Biochemist: The target is a glycoside hydrolase family 5 domain-containing protein from uncultured Victivallis sp.

Target sequence: MIESNESDRPQSFRYLSPLRMDNIIYKVHMYMPVSYTHQRHQGGDAIIAYPGMIEGEQWDKAKIRETLQPVRDFQLRHNAKIYVGEFSAIIWAPGAEKYLADCIDLFEEYGWDWTYHAFREWDGWSLEHEGEGPGKIRKSGDNPRKRLLLEAFRKNRK

Starting binder: QRTNGPPFAPEIIRNPELIAPYVLKELDRYGYTEDDLDEMEEQGFISRRFRRILKRGLRRIRQ

Folding the sequences together gives this model.
């Protein structure tokens, strides 16, 4: 099994050479665009919506697909197994559930394994919380992100 | 013990045996317990099958 480092961005797959071993899985993390998924995590006041113009570019499902394309190309060229080890958007990002839905749609279309970031690591990623910003986080038993992920989890039976 | 750093929302469809070692390493690194895995399954965040694999792996690591 190949171990990826914690900053495995999709564009790095352009430079990746596959290992000559059986039963290898390649890990990628999806947080792009980082200004959206990590908004106000380390300060700042920006409120950034998805879909929308982010860092001068339109971000929507087509842009996420473009961003993931180096990983998809690698998968097809080498018949590689892909694992999305982390993906998320901070709970107060407007449109977070749509961002997650668009990601999951593409991961499933491509036949990739994936795990959502994260269970009870920090409340700002949590499906058990919601909030309007740093310091305004509260427990949540039902929210659009949790509903989305639970429905996706129900489809992942084997 | 819980620490700063990423745990997992671990729903794995296709290659559970290839992913489990990575997930186990992160669970152990961040001090997650078998009870956390039970709660994840209860809430529907992981399948019963994957929970079983992970619990067995944690026991082996922590022996």
């Amino acid at each position: 099994m190949i171990e990826s480092n914690e900053s495995d961005r999709p564009q790095s797959f352009r430079y990746l050479s596959p290992l000559r071993m059986d039963n290898i899985i390649y890990k990628v993390h999806m947080y792009m665009p980082v200004s959206y998924t990590h908004q106000r995590h380390q300060g700042g006041d920006a409120i950034i919506a998805y879909p929308g113009m982010i860092e001068g570019e339109q971000w929507d499902k087509a842009k996420i697909r473009e961003t993931l394309q180096p990983v998809r190309d690698f998968q097809l060229r080498h018949n590689a197994k892909i694992y999305v080890g982390e993906f998320s958007a901070i709970i107060w990002a407007p449109g977070a559930e749509k961002y997650l839905a668009d990601c999951i749609d593409l991961f499933e279309e491509y036949g990739w394994d994936w795990t959502y970031h994260a269970f009870r690591e920090w409340d700002g990623w949590s499906l058990e919380h919601e909030g309007e910003g740093p310091g305004k986080i509260r427990k949540s038993g039902d929210n659009p992100r949790k509903r989305l992920l639970l429905e996706a989890f129900r489809k992942n039976r084997k | 013990q819980r620490t700063n750093g990423p745990p997992f929302a671990p729903e794995i469809i296709r290659n559970p045996e290839l992913i489990a070692p990575y997930v186990l390493k992160e669970l152990d690194r961040y001090g997650y317990t078998e009870d956390d895995l039970d709660e994840m399954e209860e809430q529907g965040f992981i399948s019963r099958r994957f929970r079983r694999i992970l619990k067995r792996g944690l026991r082996r690591i922590r022996q």

Structural biologist: Every structure and outcome we discuss is computed, so each is plausible but untested by experiment.

Biochemist: True or false: changing binder glutamine 43 to arginine alters binding very little.

Structural biologist: True, as predicted, so the starting design remains the running best. A hydrogen bond to target Glu128 becomes a salt bridge, but repulsion from nearby target Arg120 may cancel the benefit.

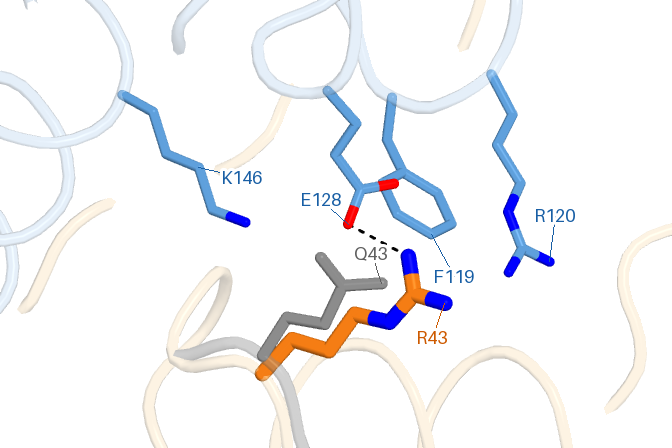
Glutamine 43 (gray) to arginine (orange), with target Arg120 and Glu128 in blue. Here and below, any dashes link polar atoms that lie close in one sampled model; some don't hold up in repeat predictions, and the text doesn't count them.

Biochemist: Is isoleucine 13 to leucine likely to make the binder stickier?

Structural biologist: No, predicted binding is about the same, and isoleucine stays. This loop residue goes from grazing the target to resting against its Asp113, while the binder shifts, gaining a salt bridge but losing hydrogen bonds.

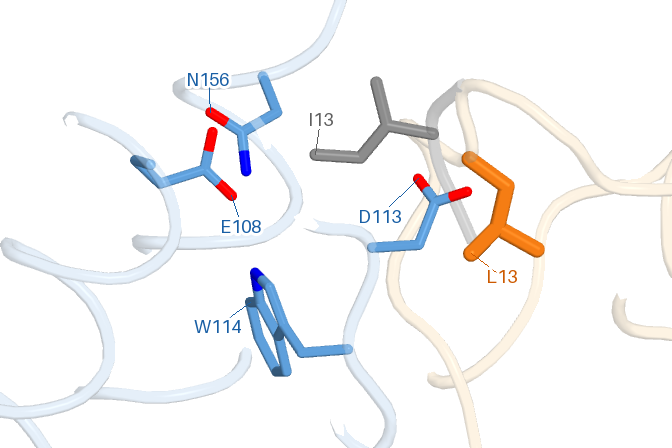
Isoleucine 13 to leucine, with target Asp113, Trp114 and Asn156.

Biochemist: Which binds more strongly, arginine 14 to alanine or the running best?

Structural biologist: The running best, in the model. From its loop, arginine forms a salt bridge with target Glu108, lies against Gly111 through Asp113 and hydrogen-bonds to Trp112's backbone. Alanine keeps only the backbone bond to Asp113.

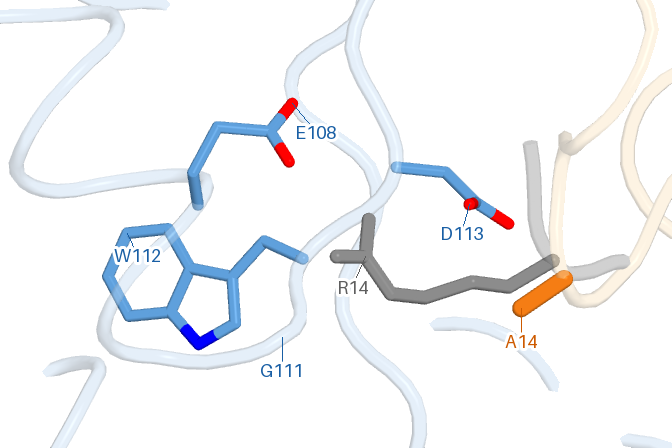
Arginine 14 to alanine, with target Glu108, Trp112 and Asp113.

Biochemist: True or false: glutamate 11 to aspartate plus asparagine 15 to isoleucine makes little difference.

Structural biologist: False; predicted binding deteriorates. Strand position 11 loses its faint contacts, and loop position 15 loses hydrogen bonds to target Asp113 and packing against Ile25. The latter looks costlier, but neither change is isolated.

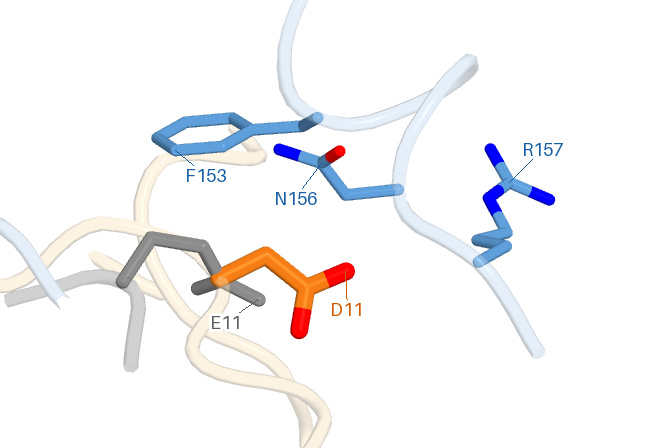
Glutamate 11 to aspartate, with target Phe153, Asn156 and Arg157.

Biochemist: Is proline 10 to valine plus glutamate 11 to valine likely to make the binder stickier?

Structural biologist: Yes, it is predicted to be far stickier, and becomes the running best. Both strand positions previously only brushed the target. In a shifted pose, binder Val10 nestles against target Trp114, Leu149 and Phe153, and binder Val11 against target Thr115. The backbones of binder Val10 and Ile12 now hydrogen-bond to those of target Tyr116 and Trp114. Valine supplies the backbone NH that proline lacks, which may allow this pairing, though the credit belongs to the changes jointly.

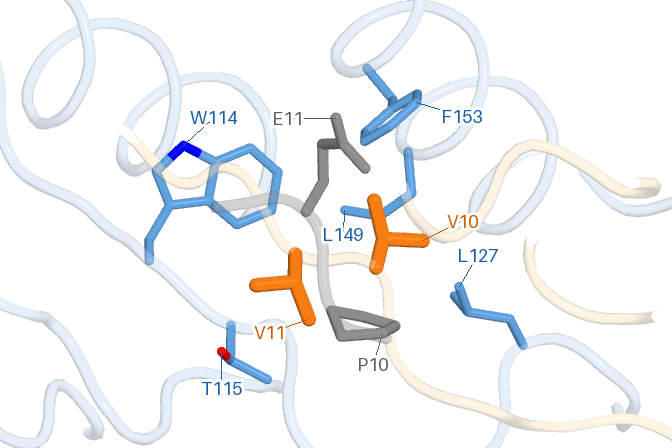
Proline 10 and glutamate 11 to valines, with target Trp114, Thr115 and Phe153, the old binder overlaid on the new pose.

Biochemist: How does isoleucine 19 to serine rank against the running best?

Structural biologist: The running best is predicted to bind far more strongly. On the binder's first helix, isoleucine covers target Ile25, Tyr83 and Asp113. Serine offers just a hydrogen bond to Asp113, apparently a poor substitute for nonpolar packing.

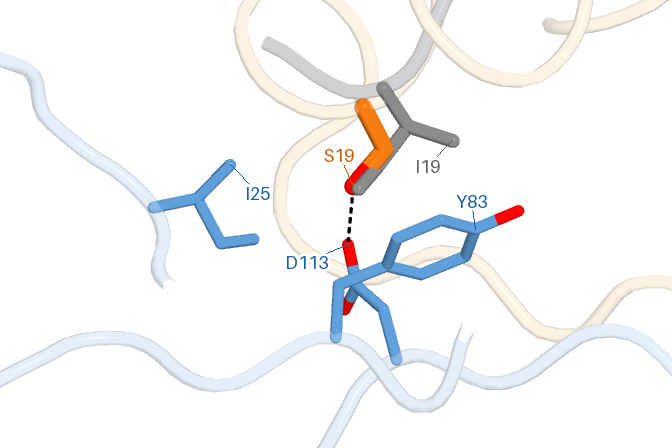
Isoleucine 19 to serine, with target Ile25, Tyr83 and Asp113.

Biochemist: True or false: isoleucine 13 to glutamate hardly affects binding.

Structural biologist: False; modelled binding weakens. Either residue only skims target Asp113, but glutamate may be repelled by its negative charge.

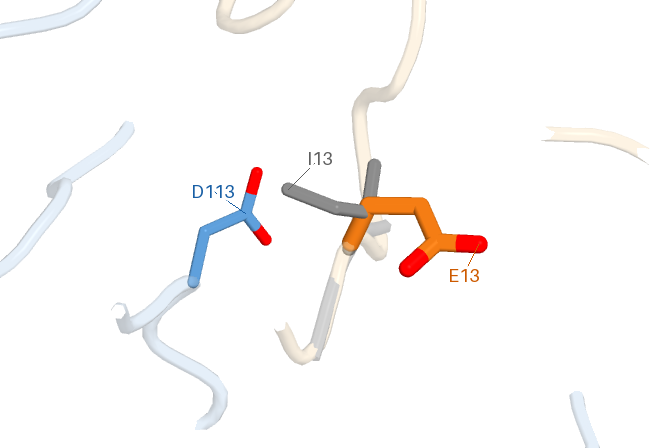
Isoleucine 13 to glutamate, with target Asp113.

Biochemist: Would isoleucine 13 to alanine make the binder stickier?

Structural biologist: Yes, that is the prediction, and alanine joins the running best. It scarcely meets the target itself, but its neighbors Ile12 and Arg14 gain contact with target Lys158, and the arginine also with target Trp112. A small, neutral side chain may let the loop settle closer.

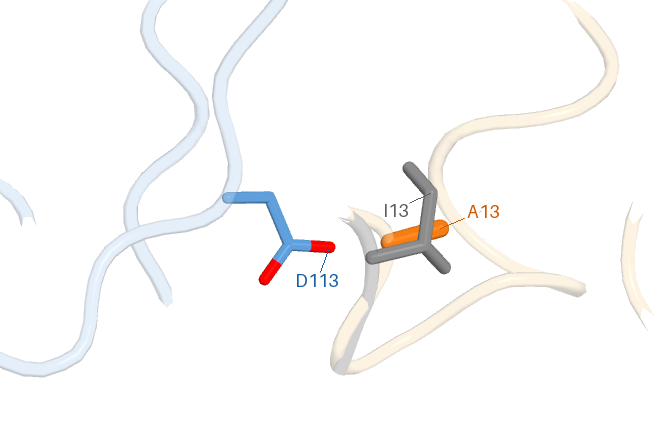
Isoleucine 13 to alanine, with target Asp113.

Biochemist: Rank arginine 14 to histidine plus leucine 18 to glutamate against the running best.

Structural biologist: The running best is far stronger in the model. The pose shifts, and histidine reduces the salt bridge with target Glu108 to a hydrogen bond. On the first helix, glutamate pairs with target Lys81 but gives up leucine's packing against Asn23 and Ile25. Either loss could matter.

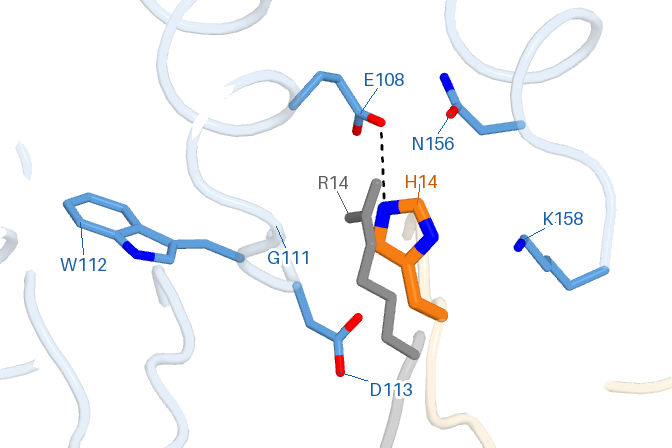
Arginine 14 to histidine, with target Glu108, Asp113 and Asn156.

Biochemist: True or false: valine 10 to isoleucine changes binding very little.

Structural biologist: False; predicted binding falls sharply. Isoleucine keeps valine's packing partners and backbone bond, so its own contacts don't explain the drop. Elsewhere, binder Pro6 and Phe8 leave target Glu128.

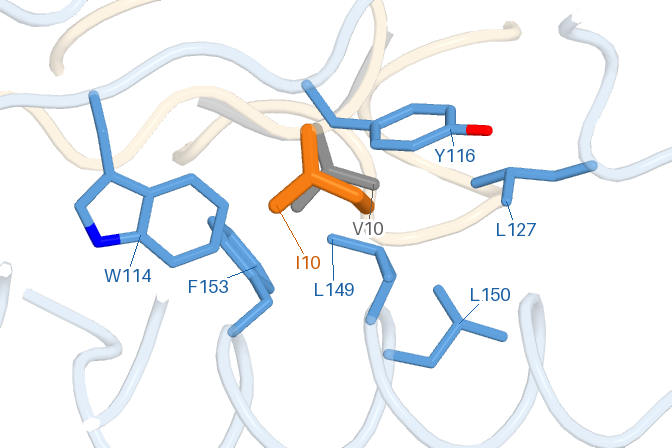
Valine 10 to isoleucine, with target Trp114, Leu149 and Phe153.

Biochemist: Is valine 10 to phenylalanine likely to give a stickier binder?

Structural biologist: No, it is expected to be much less sticky. The backbone bond survives, but the ring lies against target Tyr116 and Leu127 instead of Trp114, Leu149 and Phe153. Together with isoleucine's result, this suggests a site sized for valine.

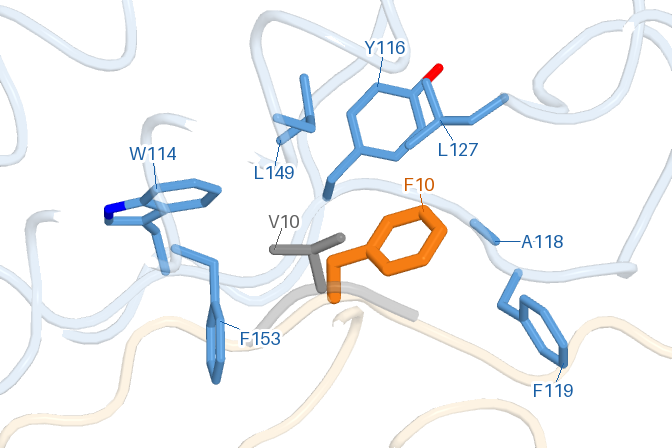
Valine 10 to phenylalanine, with target Trp114, Tyr116 and Leu127.

Biochemist: Which binds better, proline 7 to valine plus valine 10 to phenylalanine, or the running best?

Structural biologist: The running best, by a wide predicted margin. Loop position 7 loses its glancing contact with target Arg120. Phenylalanine reaches target Leu127, Leu149, Leu150 and Phe153, but loses Trp114 and the backbone bond to Tyr116. It fares badly alone too, so it may account for the result.

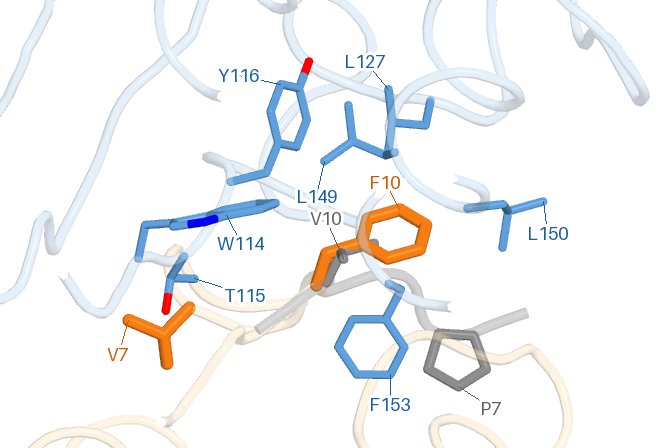
Proline 7 to valine and valine 10 to phenylalanine, with target Leu127, Leu149, Leu150 and Phe153.

Biochemist: True or false: phenylalanine 8 to glutamine leaves binding much the same.

Structural biologist: False; predicted binding improves, making this the running best. The loop residue trades packing against target Leu127, Glu128, Lys146 and Leu150 for contact with Ser126 and Arg120, including a hydrogen bond to Arg120's backbone. That directional bond may anchor the loop better.

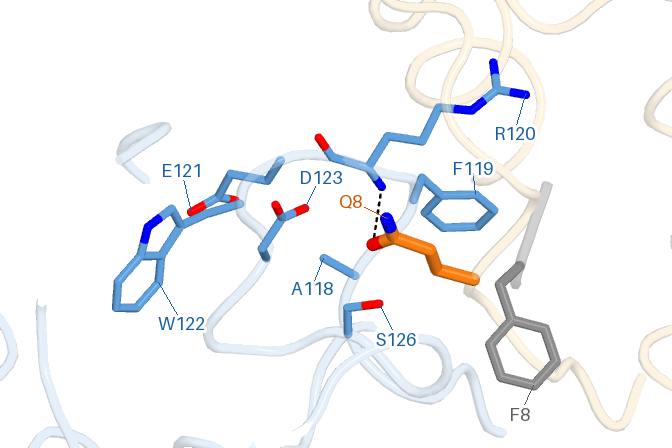
Phenylalanine 8 to glutamine, with target Arg120 and Ser126.

Biochemist: Would threonine 3 to arginine plus isoleucine 46 to glutamate make the binder stickier?

Structural biologist: No, the model makes it far less sticky. Position 3 loses its backbone hydrogen bond to target Arg120, and binder Gly5 and Gln8 let go of that residue too. Position 46, in another loop, only grazes target Phe153 either way. The two changes' effects can't be separated.

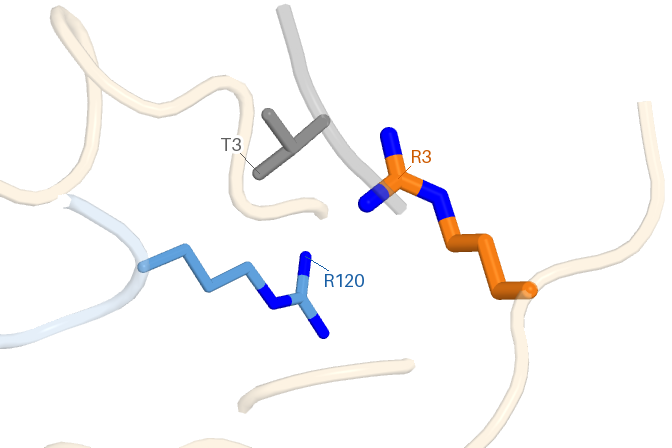
Threonine 3 to arginine, with target Arg120, the old binder overlaid on the new pose.

Biochemist: Rank asparagine 15 to arginine against the running best.

Structural biologist: The running best has the stronger computed binding. Arginine gains a salt bridge to target Asp113 and a hydrogen bond to Gly111's backbone, yet both it and binder Ile19 lose target Ile25. Compact, polar asparagine seems to fit better.

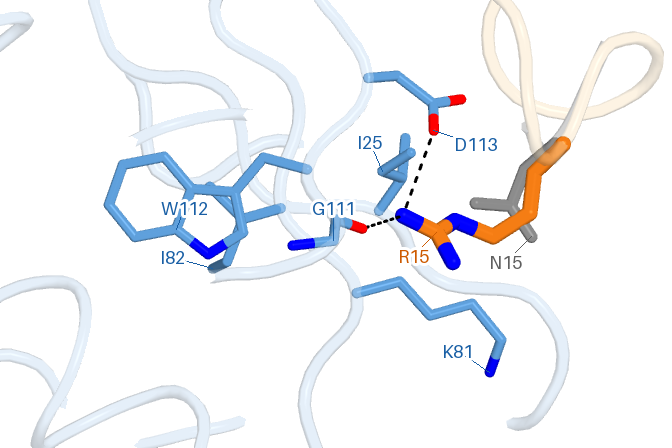
Asparagine 15 to arginine, with target Ile25, Gly111 and Asp113.

Biochemist: True or false: arginine 14 to glutamate has little effect on binding.

Structural biologist: False; predicted binding declines. Glutamate finds a salt bridge with target Lys158 but abandons Glu108, Gly111 and Trp112. As with alanine and histidine, arginine's reach and positive charge are probably missed.

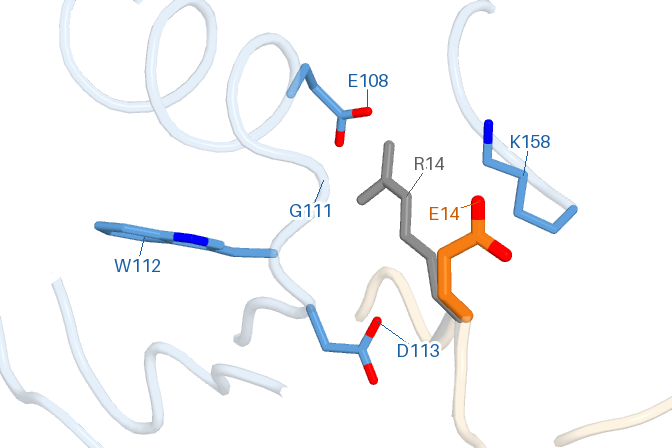
Arginine 14 to glutamate, with target Glu108, Trp112 and Lys158.

Biochemist: Which design is best overall?

Structural biologist: The one carrying phenylalanine 8 to glutamine, proline 10 to valine, glutamate 11 to valine and isoleucine 13 to alanine. It is predicted to bind far better than the start, with a confidently modelled interface.

Its sequence: QRTNGPPQAVVIARNPELIAPYVLKELDRYGYTEDDLDEMEEQGFISRRFRRILKRGLRRIRQ

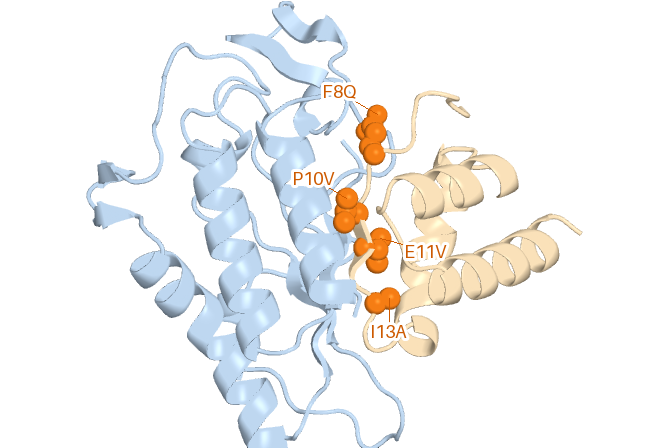
The final complex, with the target pale blue, the binder pale orange and the changed side chains as orange spheres.

Biochemist: What does this target want from a binder?

Structural biologist: The predictions favor a binder strand of Val10, Val11 and Ile12 paired with the backbone of target Trp114 and Tyr116. After it, they favor a small residue at 13, arginine at 14 for target Glu108, and asparagine at 15 for target Asp113. Nonpolar side chains at 18 and 19 cover target Ile25, while glutamine at 8 helps hold the binder's opening loop against target Arg120. Binder Val23, Leu27 and Tyr30 also cover target Phe119, though no change tests them.

The predictions disfavor side chains larger than valine at 10, glutamate at 13, serine at 19, and replacing binder Arg14 or Asn15. They also caution against giving up existing packing for a new salt bridge.